Mutating an antibody Fv against an MqsA family antitoxin

The target is a type II toxin-antitoxin system MqsA family antitoxin from the Telluria group, possibly just one domain of it: MDGKQKPPSSSDSTTSPSSSSPSTLFDARCAYCGEAGLEVRRVTRHFGRNEHLLLIENIPLYHCPHCAADYFSAQTMHEIERIKSQRLTLAVPRSVPIAEFRS

The starting Fv, numbered sequentially along each chain, is: VH: QVQLKESGPGLVQPSQTLSLTCTVSGFSLTDNGVNWVRQATGRGLEWMGGVLPLGLTKYNSALKSRLTITRDTSKSQVFLKMHSLQSEDTATYYCARRHIDDDAFLTPMDAWGQGTTVTVSS VL: DIQMTQSPASLSASLGETVTIECRASEDTKGFLAWYQQKPGKSPQLLIYNAAFLYTGVPSRFSGSGSGTQYSLKINSLQSEDVASYFCQHYKFVPLTFGGGTKLELK

Folding the sequences together gives this model.
Amino acid sequence: MDGKQKPPSSSDSTTSPSSSSPSTLFDARCAYCGEAGLEVRRVTRHFGRNEHLLLIENIPLYHCPHCAADYFSAQTMHEIERIKSQRLTLAVPRSVPIAEFRS
Amino acid sequence: QVQLKESGPGLVQPSQTLSLTCTVSGFSLTDNGVNWVRQATGRGLEWMGGVLPLGLTKYNSALKSRLTITRDTSKSQVFLKMHSLQSEDTATYYCARRHIDDDAFLTPMDAWGQGTTVTVSS
Amino acid sequence: DIQMTQSPASLSASLGETVTIECRASEDTKGFLAWYQQKPGKSPQLLIYNAAFLYTGVPSRFSGSGSGTQYSLKINSLQSEDVASYFCQHYKFVPLTFGGGTKLELK
């Protein structure tokens, strides 16, 4: 199969802080505004729905303090796709309690 | 649906100021960037500059001294003003969306206007 | 600034052939590399971003590959509607720069 599709939008993505402080990447300029000083934060995102739900934890997210952009590096986006495509070998099943909001 | 449309004069005189408008629909300028790109006939594409979701502007250094990009978010419009036109500024001018999607995936210019041709008479 | 060099500048190929277009960056783009298609008389349209991700609606016969400073666009099983100019572009940081383009024609 040639090329990769854009990952589908996650409708239930969540962000969790995973480090005590941001770190600055060497030689990193923001892809949006061009300023130096990109920071790395760790987040959790979910993909798919119901019995096909996949959580990916500890994903490095770039944050630019100058323009407030939050985006994944190209390498991180490829790794997300690799994990999604190889979920049967890379993901560890866990039981998750699910509650439904009721009136 | 996402749409962008350029408008402005098709013919201008040398040394005058070009004023173009990009009218957008289907997305908010507060959440999306808009860039200007031009293409002279039979030549490559040149990024001119753009405005980011929070209103910060960035310019190609080669054009920065005579180029101003502004926007009116309530009218869904982005404006390009370029002073001191010369014949080499004859080109088709495009506006295009650039954004970071809900999954934090950075895209390049994923939606383009139809373009507007500007001729600088000699 | 990052300069983009594209090759070849033009090429002719027959229907059903596989063609490859090359793009070189003057420095590592960190995978922030896009390919656009511009059909005659039309605006550019995004084909590939992130070096290898197909944009929505792009046929699977298009593929992108590469890393660092060297990238390729491949078109398998060339169709008549693929007659266009193709441009690579980096978007690692501003200024965004494009390759010089490749004009693809049918034999």

Nothing here was measured: all structures and outcomes come from computational prediction.

Candidate 1. The binder bearing heavy-chain F105V and light-chain F53K is predicted to fall far short of the incumbent, the starting design. F105 in CDR-H3 rests against target P7, F72, M77 and I80, while F53 in CDR-L2 covers target P7, M77, H78 and E81. Stripping both rings from this largely hydrophobic patch could be costly, but the variant has no reliable pose to confirm that.

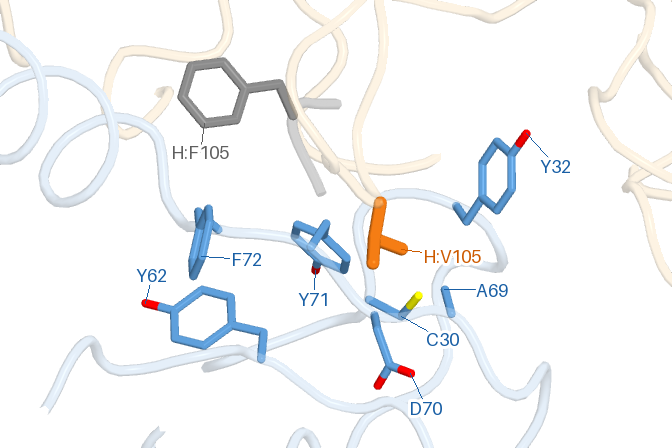
Heavy-chain F105V overlaid on the earlier pose near target Y32, Y71 and F72, with the old side chain gray, the new one orange and target residues blue. Each close-up shows one of several predicted models, with close polar atoms joined by dashes; a bond that most other predictions lack is treated as absent in the text.

Candidate 2. For the light-chain K30D/F32K/F93W variant, predicted binding is much worse. In the incumbent, K30 only grazes target A74, F32 lies against target Y71, S73 and A74, and F93 meets target R29. The mutations alter CDR-L1's charges and enlarge a CDR-L3 ring. The model cannot place this variant convincingly, so the cause stays open.

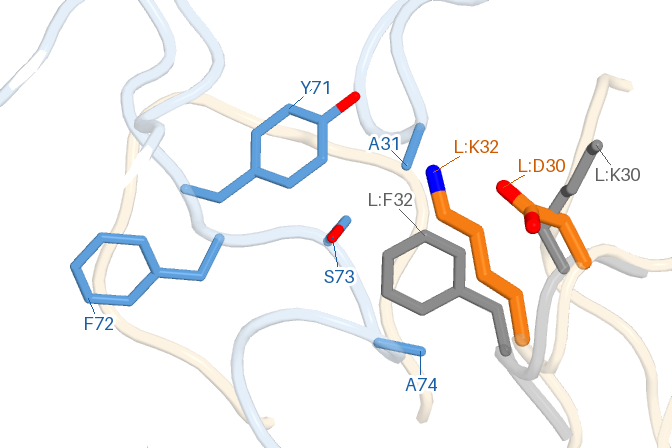
Light-chain K30D/F32K overlaid on the earlier pose beside target Y71, S73 and A74.

Candidate 3. My guess, going by the model, is that heavy-chain G33K greatly weakens binding. This CDR-H1 glycine hydrogen-bonds through its backbone to target Y32, which heavy-chain R98 also contacts. No trustworthy pose emerges, but I suspect that a lysine so near that arginine brings crowding and charge repulsion.

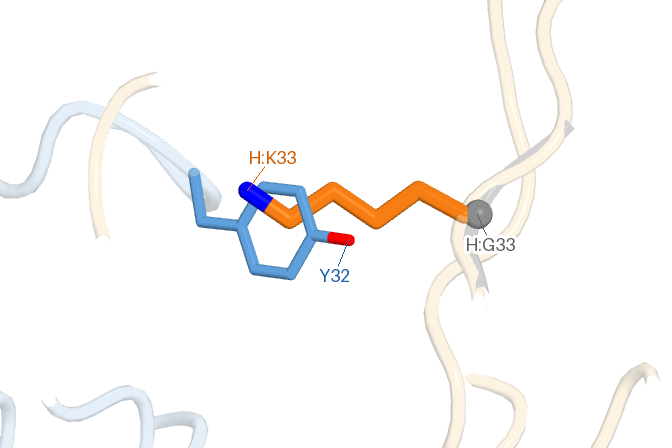
Heavy-chain G33K overlaid on the earlier pose next to target Y32.

Candidate 4. The binder bearing heavy-chain D102S is predicted to perform about like the incumbent. Neither aspartate nor serine makes lasting contact with the target from this CDR-H3 position, which probably explains why the charge is dispensable. The starting design stays.

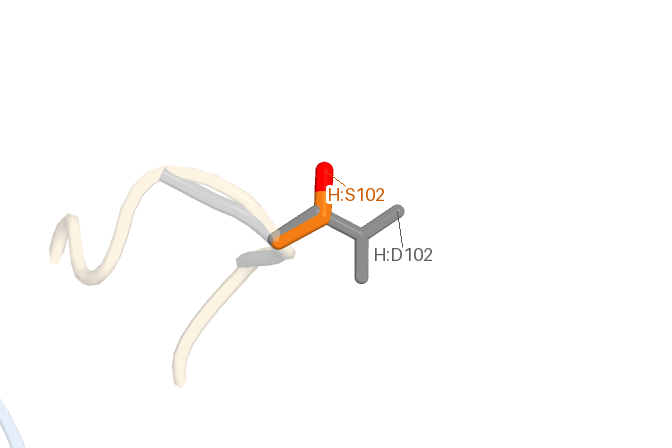
Heavy-chain D102S, with no target residue close enough to draw.

Candidate 5. For the variant with heavy-chain F105L and light-chain Y49L, modelled binding is far worse. Leucine keeps position 105 hydrophobic but lacks the broad ring that met target F72, M77 and I80. The framework tyrosine that leaned on target K6 goes too. No dependable pose results. Both F105 replacements have now fared badly, though neither was tested alone.

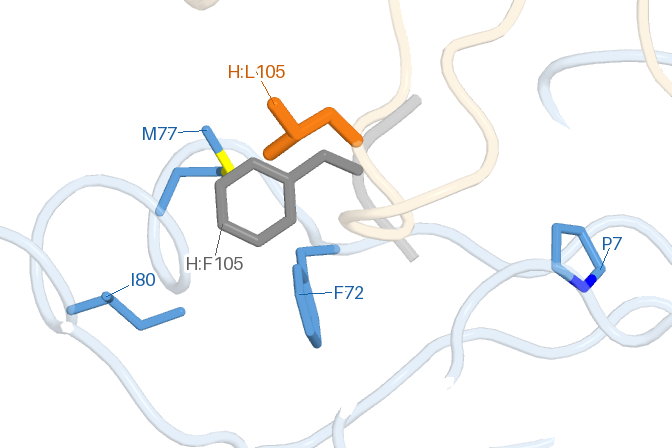
Heavy-chain F105L with target P7, F72, M77 and I80.

Candidate 6. I expect heavy-chain G33L with light-chain K30F/Y49F to weaken binding sharply. L33 touches target Y32 but loses glycine's backbone hydrogen bond. Light-chain F30 finds target L25, and F49 meets target K4 instead of K6. Meanwhile, heavy-chain P53 loses its contact with target Y32, and R98 loses its backbone bond to it. My reading is that the new hydrophobic contacts cannot offset a disturbed fit around that tyrosine.

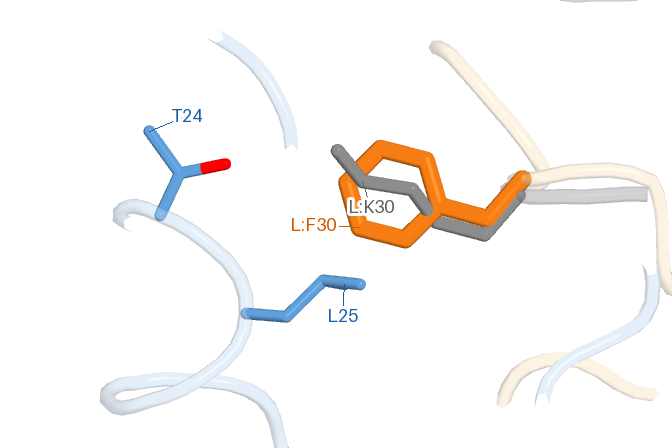
Light-chain K30F near target T24 and L25, with the old binder overlaid on the new pose.

Candidate 7. The binder bearing heavy-chain K58R/L106F and light-chain F93Y is predicted to trail the incumbent badly. K58 in CDR-H2 bonds to the backbone of target C33 and forms a salt bridge with target E35. L106 sits against target A31, Y32 and Y71, and F93 against target R29. Each replacement is bulkier, so crowding is plausible, but without a credible pose that is speculation.

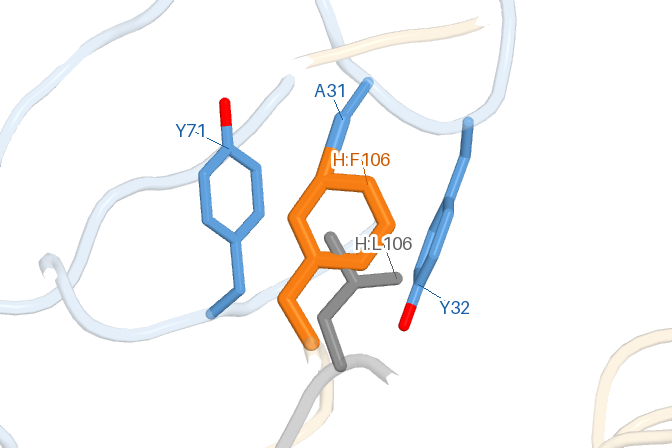
Heavy-chain L106F with target A31, Y32 and Y71.

Candidate 8. For the heavy-chain L54I/D103K variant, predicted binding is better. In CDR-H2, I54 settles against target C67, which leucine only brushed, and neighboring L52 reaches it too. In CDR-H3, K103 gives up aspartate's contact with target S9 and just skims target F72, while D101 loses its salt bridge to target K6. Snugger hydrophobic packing at C67 may be the benefit, although the mutations cannot be separated. This becomes the incumbent.

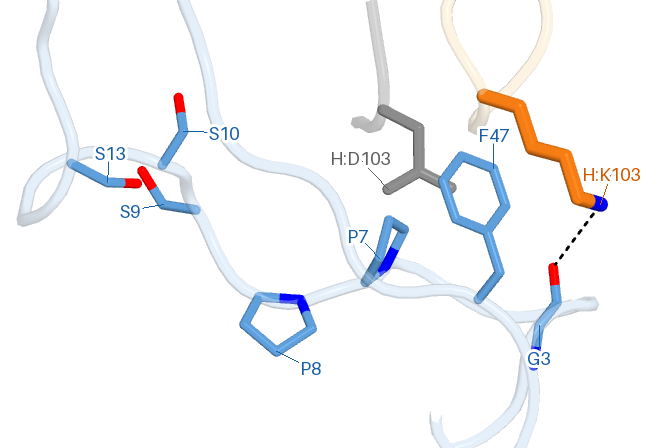
Heavy-chain D103K with target P7, S9 and F47 among the residues drawn.

Candidate 9. My prediction is that heavy-chain G33K/L56I/R98M strengthens binding. K33 now lies against target Y32 and hydrogen-bonds to its backbone, and heavy-chain I100 gains a backbone bond to the same residue. M98 keeps contact with that tyrosine but drops arginine's bond to target A31, while I56 stays peripheral, near target H66. Compare candidate 3, where G33K alone did very poorly. Replacing the arginine with neutral methionine plausibly makes the lysine welcome. All three mutations carry forward.

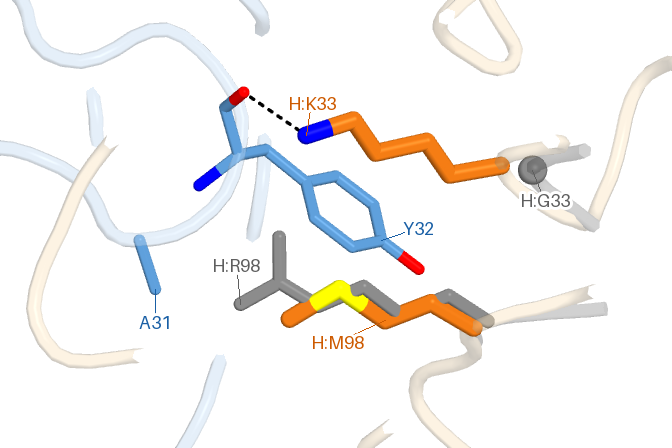
Heavy-chain G33K/R98M beside target A31 and Y32.

Candidate 10. The binder bearing heavy-chain K33H/K58L and light-chain F32Y is predicted to match the incumbent. H33 still touches target Y32 but loses the hydrogen bond. L58 keeps contact with target C33 but cannot form the salt bridge to target E35. The new light-chain tyrosine hydrogen-bonds to target D27, so gains and losses may cancel. The incumbent stays.

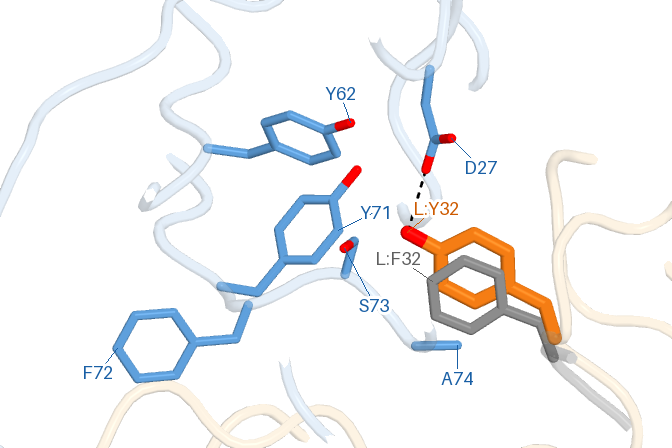
Light-chain F32Y with target D27, Y71, S73 and A74.

Candidate 11. For the light-chain G31P/F32G variant, modelled binding is about the same. Glycine surrenders nearly all the ring's contact with target Y71, S73 and A74, while proline next door picks up target A74 and H78. The ring is apparently replaceable here, perhaps because proline compensates. Neither mutation is kept.

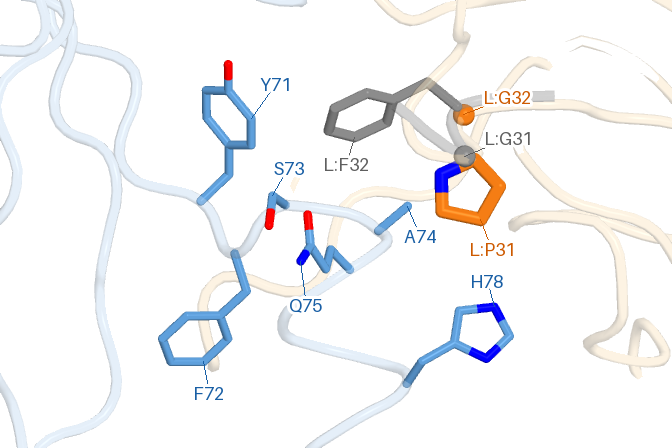
Light-chain G31P/F32G near target Y71, A74 and H78.

Candidate 12. I expect heavy-chain A104G to strengthen binding. Removing the methyl group sacrifices packing against target Y71 and F72 but preserves the backbone-to-backbone hydrogen bond with F72. The neighbors gain: heavy-chain K103 now rests on target R45 and F47, and F105 also reaches F47. Glycine probably lets CDR-H3 settle against that target strand. Since the mutation comes alone, it earns the credit, and this is the new incumbent.

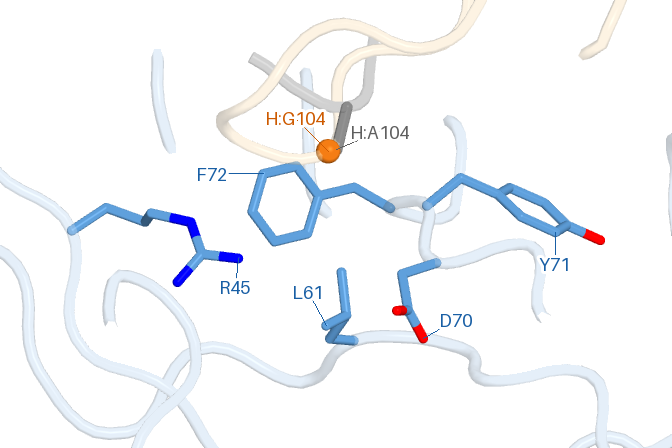
Heavy-chain A104G with target R45, Y71 and F72.

Candidate 13. The binder bearing heavy-chain I54V and light-chain Y49G/K92P is predicted to do far worse than the incumbent. V54 still meets target C67, G49 loses tyrosine's faint contact with target M77, and P92 in CDR-L3 presses on target F26 and A31. The pose shifts, pulling heavy-chain K33 off target Y32 and L52 off target C67. A rigid proline or a gap in the framework could drive that movement.

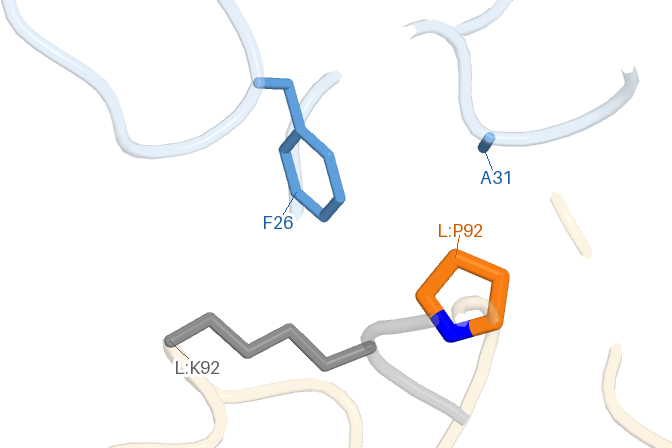
Light-chain K92P near target F26 and A31, with the old binder overlaid on the new pose.

Candidate 14. For the variant with heavy-chain G104F and light-chain F53T/K92F, predicted binding is worse. F104 keeps the backbone bond and adds packing against target R45, L61, D70, Y71 and F72, but heavy-chain K103 loses its hold on target R45 and F47. T53 gives up most of the ring's contact with the target helix, and F92 is as marginal as lysine was. Either loss might outweigh the added packing, and the incumbent stays.

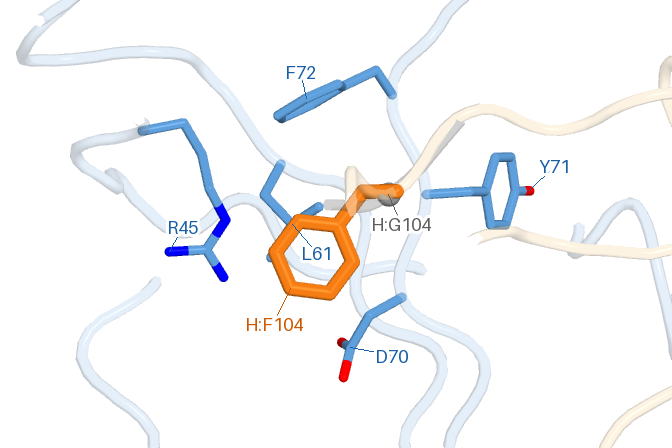
Heavy-chain G104F with target R45, L61, D70, Y71 and F72.

Candidate 15. My guess from the model is that heavy-chain D31L leaves binding essentially unchanged. This CDR-H1 position has no persistent target contact with either side chain, so leucine presumably has nothing to bury against. It is not kept.

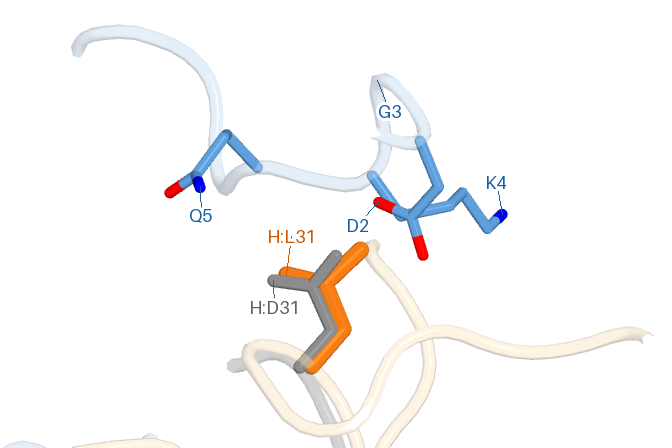
Heavy-chain D31L with target D2, G3, K4 and Q5.

The best design is candidate 12, carrying heavy-chain G33K/L54I/L56I/R98M/D103K/A104G with the light chain unchanged. It has a confidently modelled interface and is predicted to bind far better than the start. Its sequence is: VH: QVQLKESGPGLVQPSQTLSLTCTVSGFSLTDNKVNWVRQATGRGLEWMGGVLPIGITKYNSALKSRLTITRDTSKSQVFLKMHSLQSEDTATYYCARMHIDDKGFLTPMDAWGQGTTVTVSS VL: DIQMTQSPASLSASLGETVTIECRASEDTKGFLAWYQQKPGKSPQLLIYNAAFLYTGVPSRFSGSGSGTQYSLKINSLQSEDVASYFCQHYKFVPLTFGGGTKLELK

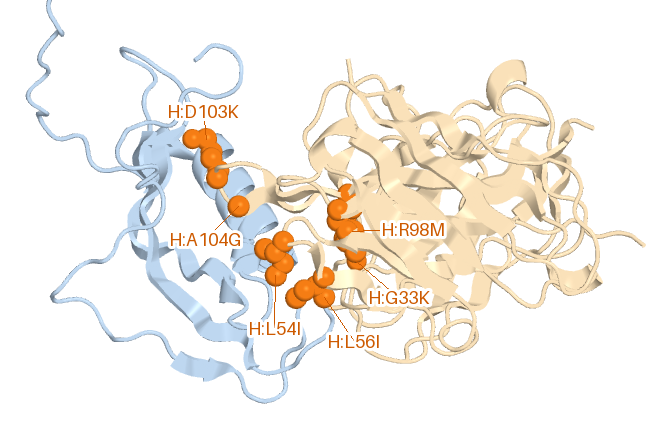
The final complex, with the target pale blue, the binder pale orange and side chains that differ from the start as orange spheres.

So what does this target want? The predictions favor enclosing target Y32 with heavy-chain K33, L52, P53, M98 and I100, combining nonpolar packing with hydrogen bonds. Beside it, target C67 suits the aliphatic heavy-chain L52 and I54. In CDR-H3, they favor a flexible glycine at 104, bonded to the backbone of target F72, with the long K103 side chain lying along target R45 and F47.

They also favor keeping aromatic rings at heavy-chain 105 and light-chain 53, against the target helix around M77, although those positions were only mutated alongside others. Heavy-chain 31 and 102 tolerate the changes tried, and the heavy-chain K58 salt bridge and light-chain F32 ring look negotiable. The things to avoid are a large heavy-chain residue 33 while R98 remains, bulk at heavy-chain 104 that may displace its neighbor, and new contacts that come at the expense of the grip on target Y32.